# A minibinder and a rhodanese domain protein, one swap at a time

The starting design is a 64-residue minibinder that lays two helices against a rhodanese domain-containing protein from Campylobacterota.

Target: MKKPMNVLYWVAMIALIFYFAYTKGWILANFDSITAKQAETLLVNDDNVTLLDVRSIPEYKIGHVRGAKLIPLGKLEANLDKLKSDKNKKIIVYCRSGNRSVAASRILEKHGFVPLNVKQGMIGLLGTDLEIVK

Starting binder: SMKELAKAFVDLVLGDIEEEILDAIEEAEAEGEITEEQRKEREAETRELISLIRRIYYRFIEEQ

Folding the sequences together gives this model.
Amino acid sequence: MKKPMNVLYWVAMIALIFYFAYTKGWILANFDSITAKQAETLLVNDDNVTLLDVRSIPEYKIGHVRGAKLIPLGKLEANLDKLKSDKNKKIIVYCRSGNRSVAASRILEKHGFVPLNVKQGMIGLLGTDLEIVK
Amino acid sequence: SMKELAKAFVDLVLGDIEEEILDAIEEAEAEGEITEEQRKEREAETRELISLIRRIYYRFIEEQ
Repeated sequence: MKKPMNVLYWVAMIALIFYFAYTKGWILANFDSITAKQAETLLVNDDNVTLLDVRSIPEYKIGHVRGAKLIPLGKLEANLDKLKSDKNKKIIVYCRSGNRSVAASRILEKHGFVPLNVKQGMIGLLGTDLEIVK
Repeated sequence: SMKELAKAFVDLVLGDIEEEILDAIEEAEAEGEITEEQRKEREAETRELISLIRRIYYRFIEEQ
């Protein structure tokens, strides 16, 4: 009795650890993650980048980085045609805190795009000099 | 203690999961896919489910 319960505990905890690492993009990620400061540098210095906001429409309307295209995560795979001209570009992907942009980056990489996932999302970007617009 | 650290980790992961689900529900309402009443119902169901899962993990932790 006690020994089977210990096995169940470790299976459950390992599953939780794997799930957490997967959602953070720490494992099984074929895309790069960058800091908010690195994203700022690329946006200022590189003409061949696209900025993608994968948050909700209300979040975008409250405030977003100037020049960001909006495709909410739940609609991204169905709307990849809107990014057709961006296949030869680095696509800087952000959400609020970084989890949704990991999922978005997995979708983009699967379809041949070159995503750069912004760690800490908009929260981190608010600490840069990037212009926030409504 | 090790048990308290395990509980803190469970809380951290479940908090992330809950936040993502609640955000998706709010997005659905904002896009007109569900009503405000459906949003409230789904949010309540989400919180209840997360609470249940937390209790299960806490029970496993305490039995170590």

On the binder's first helix, F9, V10, L12, V13 and I17 meet a greasy stretch of target helix running from M13 to F20. Farther along, acidic binder residues face a more polar region that includes the target's K24, K75, R96 and N99. The second helix brings Y57, F60 and I61 against the target between M5 and L16.

The structures and binding effects described here may be plausible, but all are computed and none is measured. Each round makes one swap in the current lead, the best design so far.

## Round 1: V13I

The binder's V13, on the first helix, nestles against the target's L16, Y19 and F20. Does V13I outperform the starting design?

No, it is predicted to underperform, and the swap is dropped. The variant has no reliable modelled position on the target. Isoleucine is just as greasy as valine but a carbon larger, so space may be tight here.

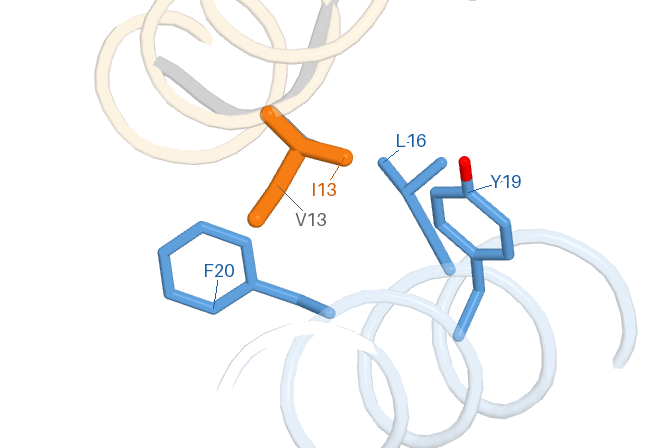
V13I overlaid on the earlier design's pose, with the old side chain in gray, the new one in orange and target residues L16, Y19 and F20 in blue. These views use one predicted model apiece and draw its polar contacts as dashes; only those that persist from model to model count as bonds in the text.

## Round 2: E27Q

Later on the same helix, E27 rests against the target's S56. Could E27Q weaken the interaction?

Probably not: predicted binding stays similar, and the current lead stands. Q27 still touches S56, while the binder's D16 picks up a hydrogen bond to the target's N99. Glutamine keeps glutamate's shape without its charge, suggesting that the charge matters little here.

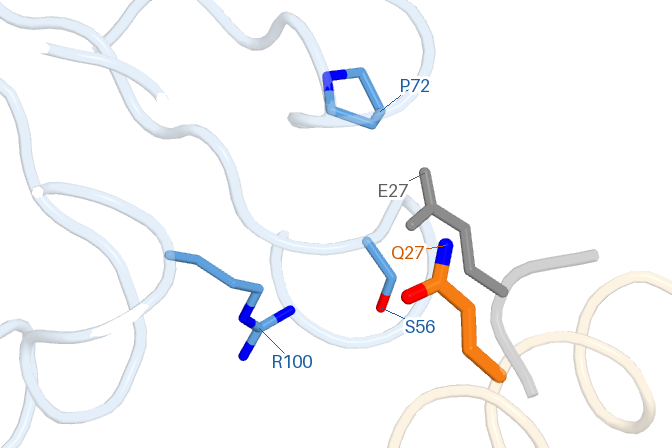
E27Q with target residues S56, P72 and R100.

## Round 3: E31D

Near the end of the first helix, E31 forms a salt bridge with the target's K75. Does E31D enhance affinity?

No, predicted affinity is diminished, so E31 stays. The variant cannot be placed with confidence, leaving no contacts to explain the loss. Aspartate keeps the charge but is shorter and less comfortable in a helix, which might unsettle this end of the binder.

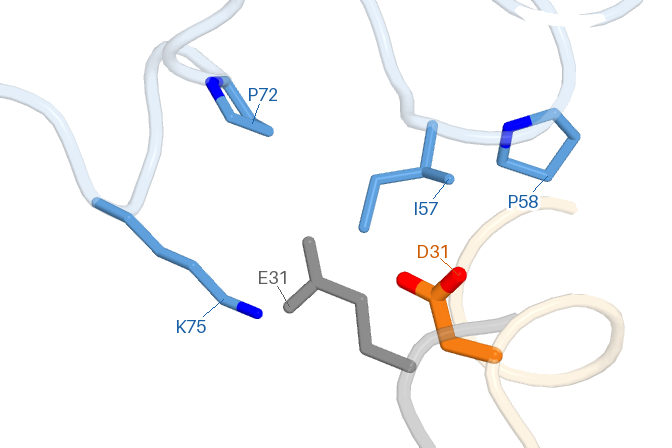
E31D with target residues I57, P58, P72 and K75.

## Round 4: Y57F

On the second helix, Y57 lies against the target's A12, M13 and L16 and hydrogen-bonds to the backbone of A12. Keep or toss Y57F?

Toss, as computed binding worsens. How this variant sits is uncertain. Phenylalanine lacks the hydroxyl that makes the hydrogen bond, so the starting design may depend on that bond to some degree.

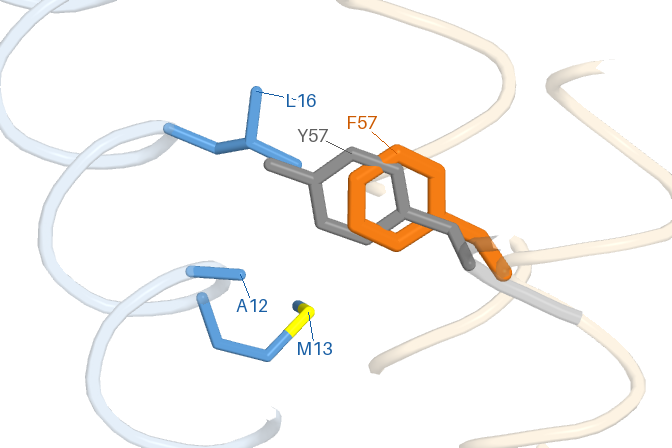
Y57F with target residues A12, M13 and L16.

## Round 5: F60M

A turn along the second helix, F60 contacts the target's M5, Y9 and A12. Is F60M an upgrade?

Yes, a large predicted upgrade, and it becomes the current lead. M60 holds on to Y9 and A12 but leaves M5, and the binder's V10 loses touch with the target's M13. Those losses do not explain the gain. Perhaps flexible methionine settles against the target helix more easily than a rigid ring.

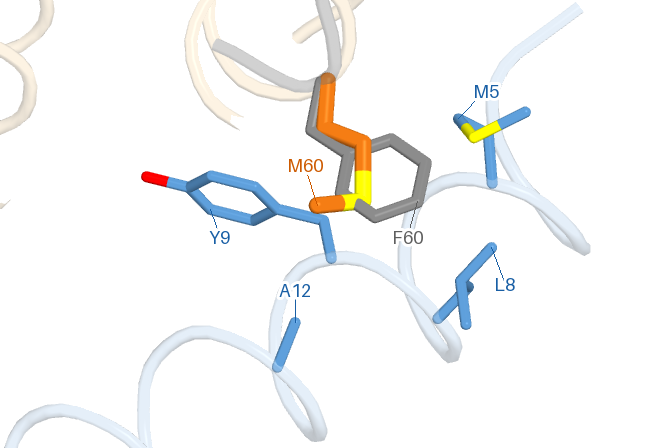
F60M with target residues M5, L8, Y9 and A12.

## Round 6: Y57L

With M60 in place, the binder's Y57 still covers the target's A12, M13 and L16 and bonds to the A12 backbone. Does Y57L improve affinity?

No, modelled affinity drops, and tyrosine stays. L57 only grazes L16. The binder's V10 and V13 also lose that target residue, and M60 loses A12. The binder's D16 gains a hydrogen bond to the target's N99, but D23 ends up near a like charge, the target's E59. Leucine seems too small to replace the ring, and the packing around it may loosen as a result.

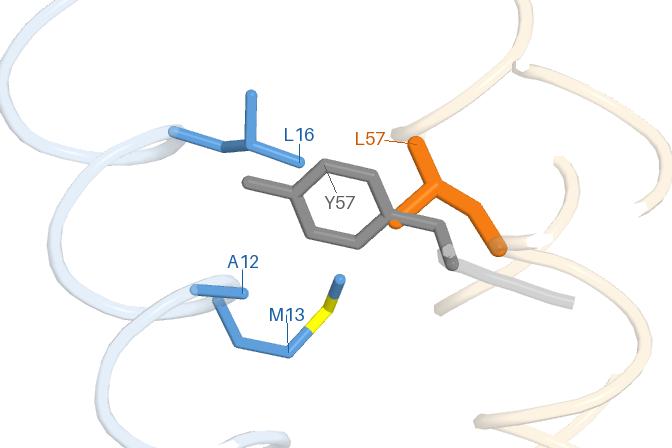
Y57L with target residues A12, M13 and L16.

## Round 7: V13N

Back on the first helix, V13 sits among the target's L16, Y19 and F20. Does V13N beat the current lead?

No, it is predicted to fall far behind and is set aside. No dependable bound arrangement emerges. The likely cost is burying a polar amide among greasy side chains that offer it little hydrogen bonding. Together with V13I, this suggests that both size and hydrophobicity matter here.

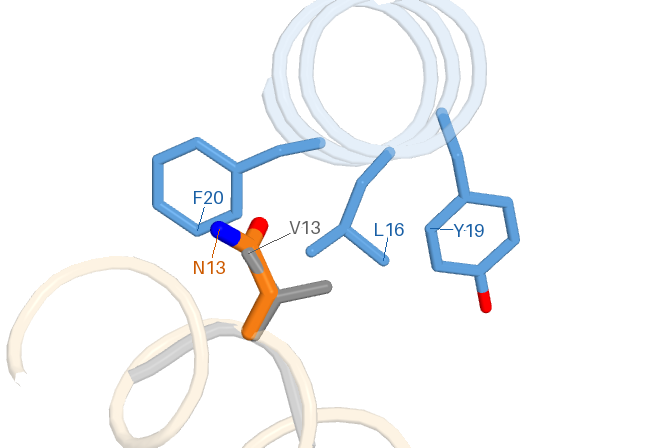
V13N overlaid on the earlier design's pose, with target residues L16, Y19 and F20.

## Round 8: I17A

One turn along, the binder's I17 leans on the target's Y19. Could I17A weaken the interaction?

Unlikely: it is expected to strengthen it, and I17A/F60M becomes the current lead. A17 still reaches Y19. The binder's D16 gains a hydrogen bond to the target's N99, while A30 loses contact with the target's P58. Alanine is small and favors helices, so it may let this segment sit more comfortably beside the tyrosine.

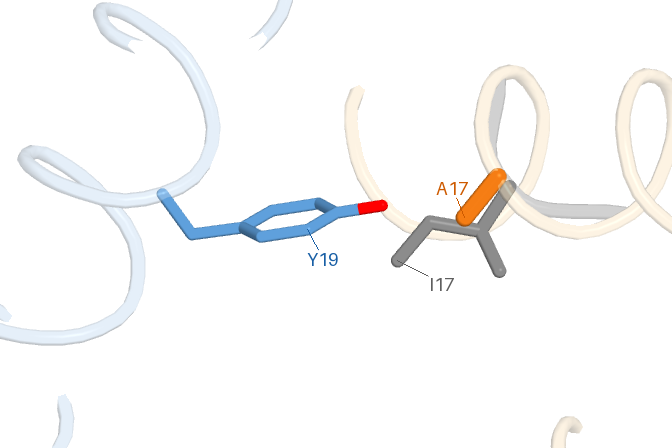
I17A with target residue Y19.

## Round 9: E27W

The binder's E27 still rests on the target's S56. Does E27W show enhanced affinity over the current lead?

No, predicted affinity is comparable, and E27 remains. The big tryptophan ring spreads over the target's S56, P58 and E59 with no clear benefit. Since glutamine also makes little difference, this position seems tolerant, and touching more of the target need not mean holding it better.

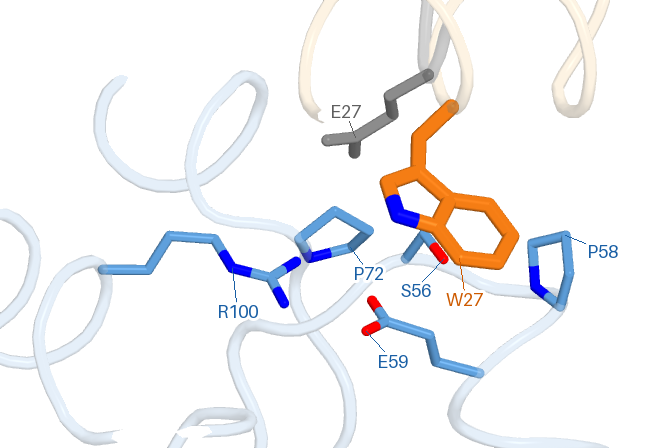
E27W with target residues S56, P58, E59, P72 and R100.

## Round 10: E31W

The binder's E31 pairs its negative charge with the target's K75. Is E31W one to keep or toss?

Either, since computed binding is about the same, and the current lead stays. W31 gives up the salt bridge and lies against the target's I57, P72 and K75. The new packing may offset the lost charge pair, something the small aspartate of round 3 would be less able to do.

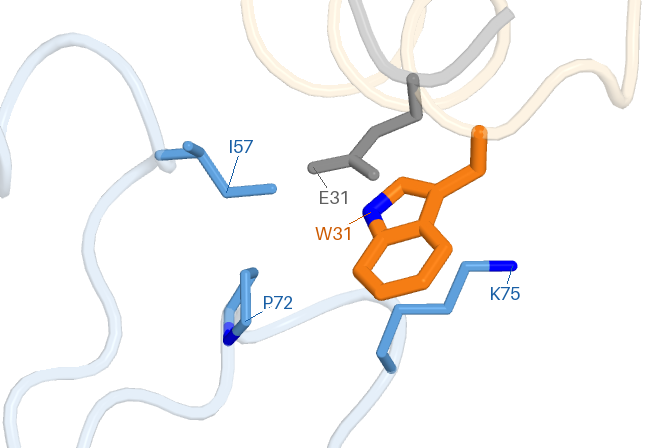
E31W with target residues I57, P72 and K75.

## Round 11: D23Y

In the acidic stretch of the first helix, D23 makes a salt bridge with the target's R96. Is D23Y an upgrade?

No, it is a sideways move in the predictions and is not carried forward. Y23 loses the bridge, hydrogen-bonds to the target's S56, E59 and R100, and presses against E59 and R100. This looks like an even trade between two ways of meeting a polar surface.

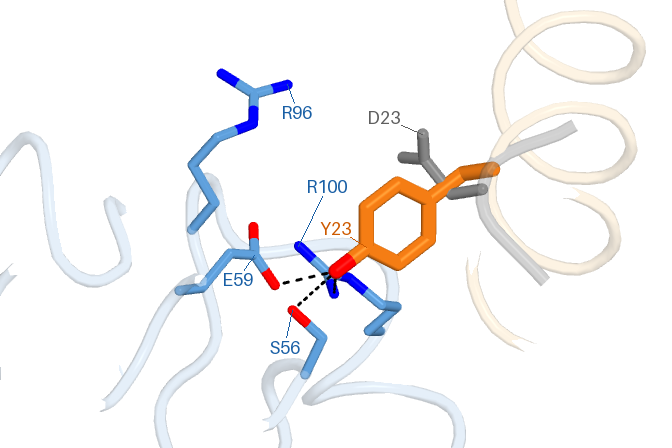
D23Y with target residues S56, E59, R96 and R100.

## Round 12: D16E

Midway along the first helix, D16 has a salt bridge to the target's K24 and a hydrogen bond to its N99. Does D16E improve affinity?

No, modelled affinity holds steady, so D16 stays. E16 makes the same interactions. The target's flexible lysine can probably accommodate an acid of either length.

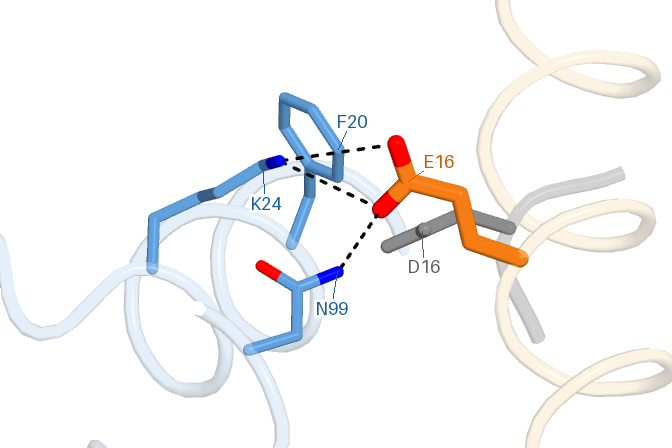
D16E with target residues F20, K24 and N99.

## Round 13: V10I

In the greasy part of the first helix, V10 touches the target's L16. Does V10I outperform the current lead?

No, it is predicted to do far worse, and valine stays. I10 contacts the target's M13 in place of L16, and the binder's M60 comes away from the target's A12. The extra carbon may act as a wedge, disturbing how both binder helices meet the target.

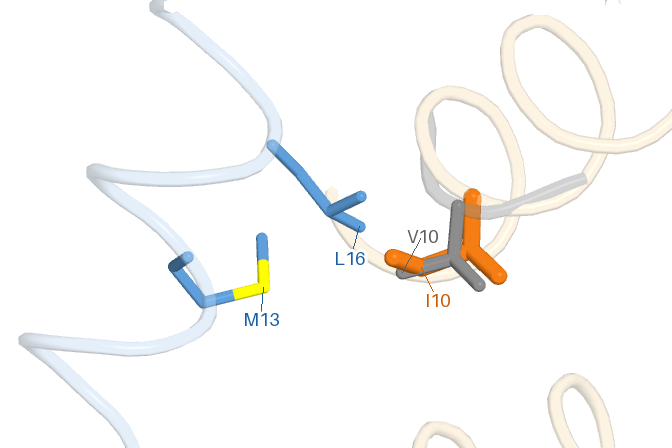
V10I with target residues M13 and L16.

## Round 14: F9D

Next door, the binder's F9 sets its ring against the target's L16, I17 and F20. Could F9D weaken the interaction?

Yes, predicted binding weakens sharply, and the swap is dropped. There is no trustworthy placement from which to read contacts. Aspartate presumably costs twice, by removing a broad hydrophobic surface and by putting a charge against an oily patch.

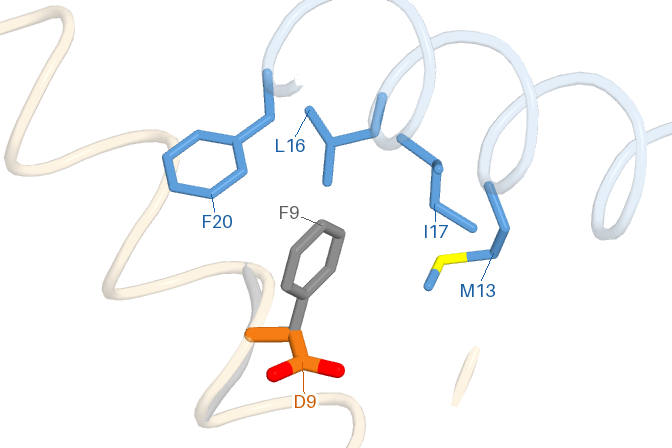
F9D overlaid on the earlier design's pose, with target residues M13, L16, I17 and F20.

## Round 15: Y57F

The binder's Y57 retains its contacts with the target's A12, M13 and L16, including the backbone hydrogen bond. Does Y57F enhance affinity now that the current lead carries I17A/F60M?

No, computed affinity is comparable, and Y57 stays. F57 covers the same residues without the hydrogen bond. Set beside Y57L, this suggests that the ring matters more than the hydroxyl. The same swap fares worse in round 4, so the hydroxyl's value may depend on the rest of the interface, though the difference cannot be pinned on I17A or F60M alone.

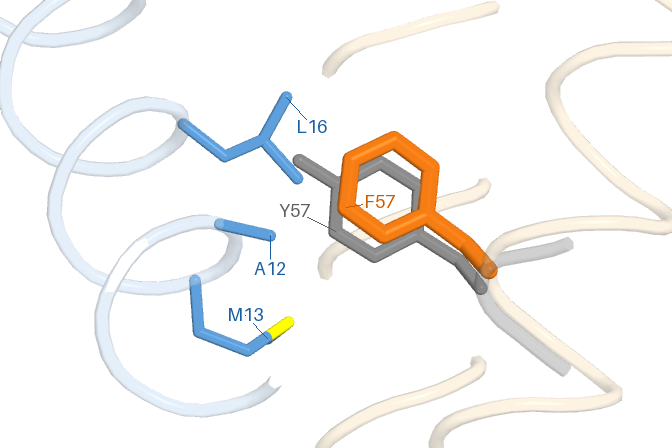
Y57F with target residues A12, M13 and L16.

## Round 16: S51A

S51, on the binder's second helix, makes no consistent contact with the target. Keep or toss S51A?

Either, as predicted binding is essentially unaffected, and the current lead keeps its serine. A51 does not engage the target either. Alanine generally suits a helix better, but any such benefit does not show here.

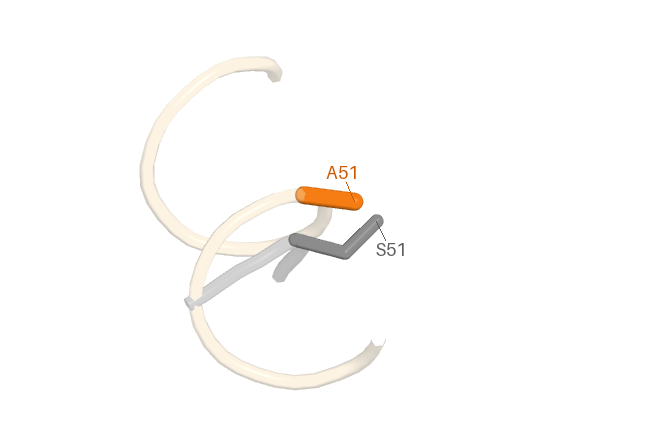
S51A, with no target residue near enough to be drawn.

## Round 17: E20D

On the first helix, E20 hydrogen-bonds to the target's N99. Is E20D an upgrade over the current lead?

Yes, it is a predicted upgrade and is kept. D20 preserves the hydrogen bond and also nestles against N99. The binder's D16 now touches the target's F20, and D23 adds packing and a salt bridge with the target's R100, while E27 leaves the target's S56. The shorter acid may draw this part of the helix closer, helping its neighbors engage.

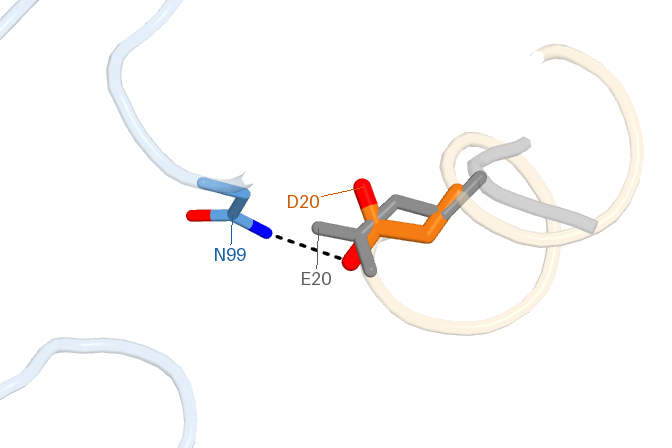
E20D with target residue N99.

## What this target wants from a binder

The best design overall is I17A/E20D/F60M, which is predicted to bind far better than the start and has a confidently modelled interface.

Final binder: SMKELAKAFVDLVLGDAEEDILDAIEEAEAEGEITEEQRKEREAETRELISLIRRIYYRMIEEQ

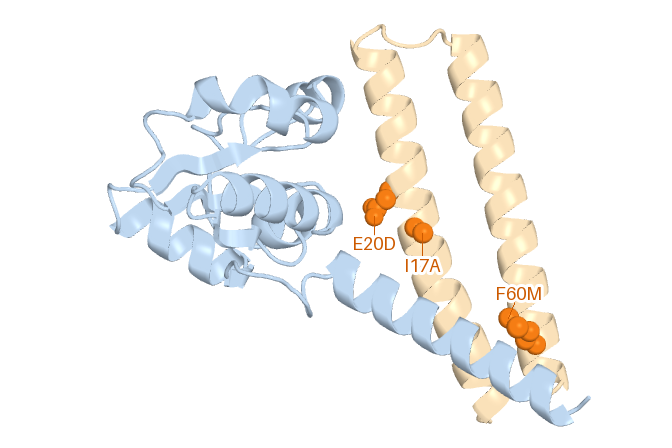
The final complex, with the target in pale blue, the binder in pale orange and the side chains changed by I17A/E20D/F60M as orange spheres.

The predictions favor a closely fitted hydrophobic face against the target's L16, I17, Y19 and F20. The binder supplies it with an aromatic F9, compact valines at 10 and 13, and L12, which is never varied. Alanine is preferred to isoleucine at 17. Avoid an acid at 9 or a polar amide at 13, and avoid even the small step up to isoleucine at 10 or 13.

On the binder's second helix, they favor an aromatic ring at 57 over the target's A12, M13 and L16. Tyrosine is the safer choice, since phenylalanine matches it in only one background and leucine falls short. At 60, methionine is strongly preferred to phenylalanine against the target's Y9 and A12.

Facing the target's K24, R96, N99 and R100, the favored design carries acids at binder positions 16, 19, 20 and 23. The shorter aspartate does better at 20, while 16 accepts either acid, 23 also accepts tyrosine, and 19 is untested. Binder positions 27 and 31 have room for tryptophan but gain no predicted affinity from it, and aspartate is best avoided at 31. Across this interface, the predictions favor side chains that fit the available space over ones that simply add bulk.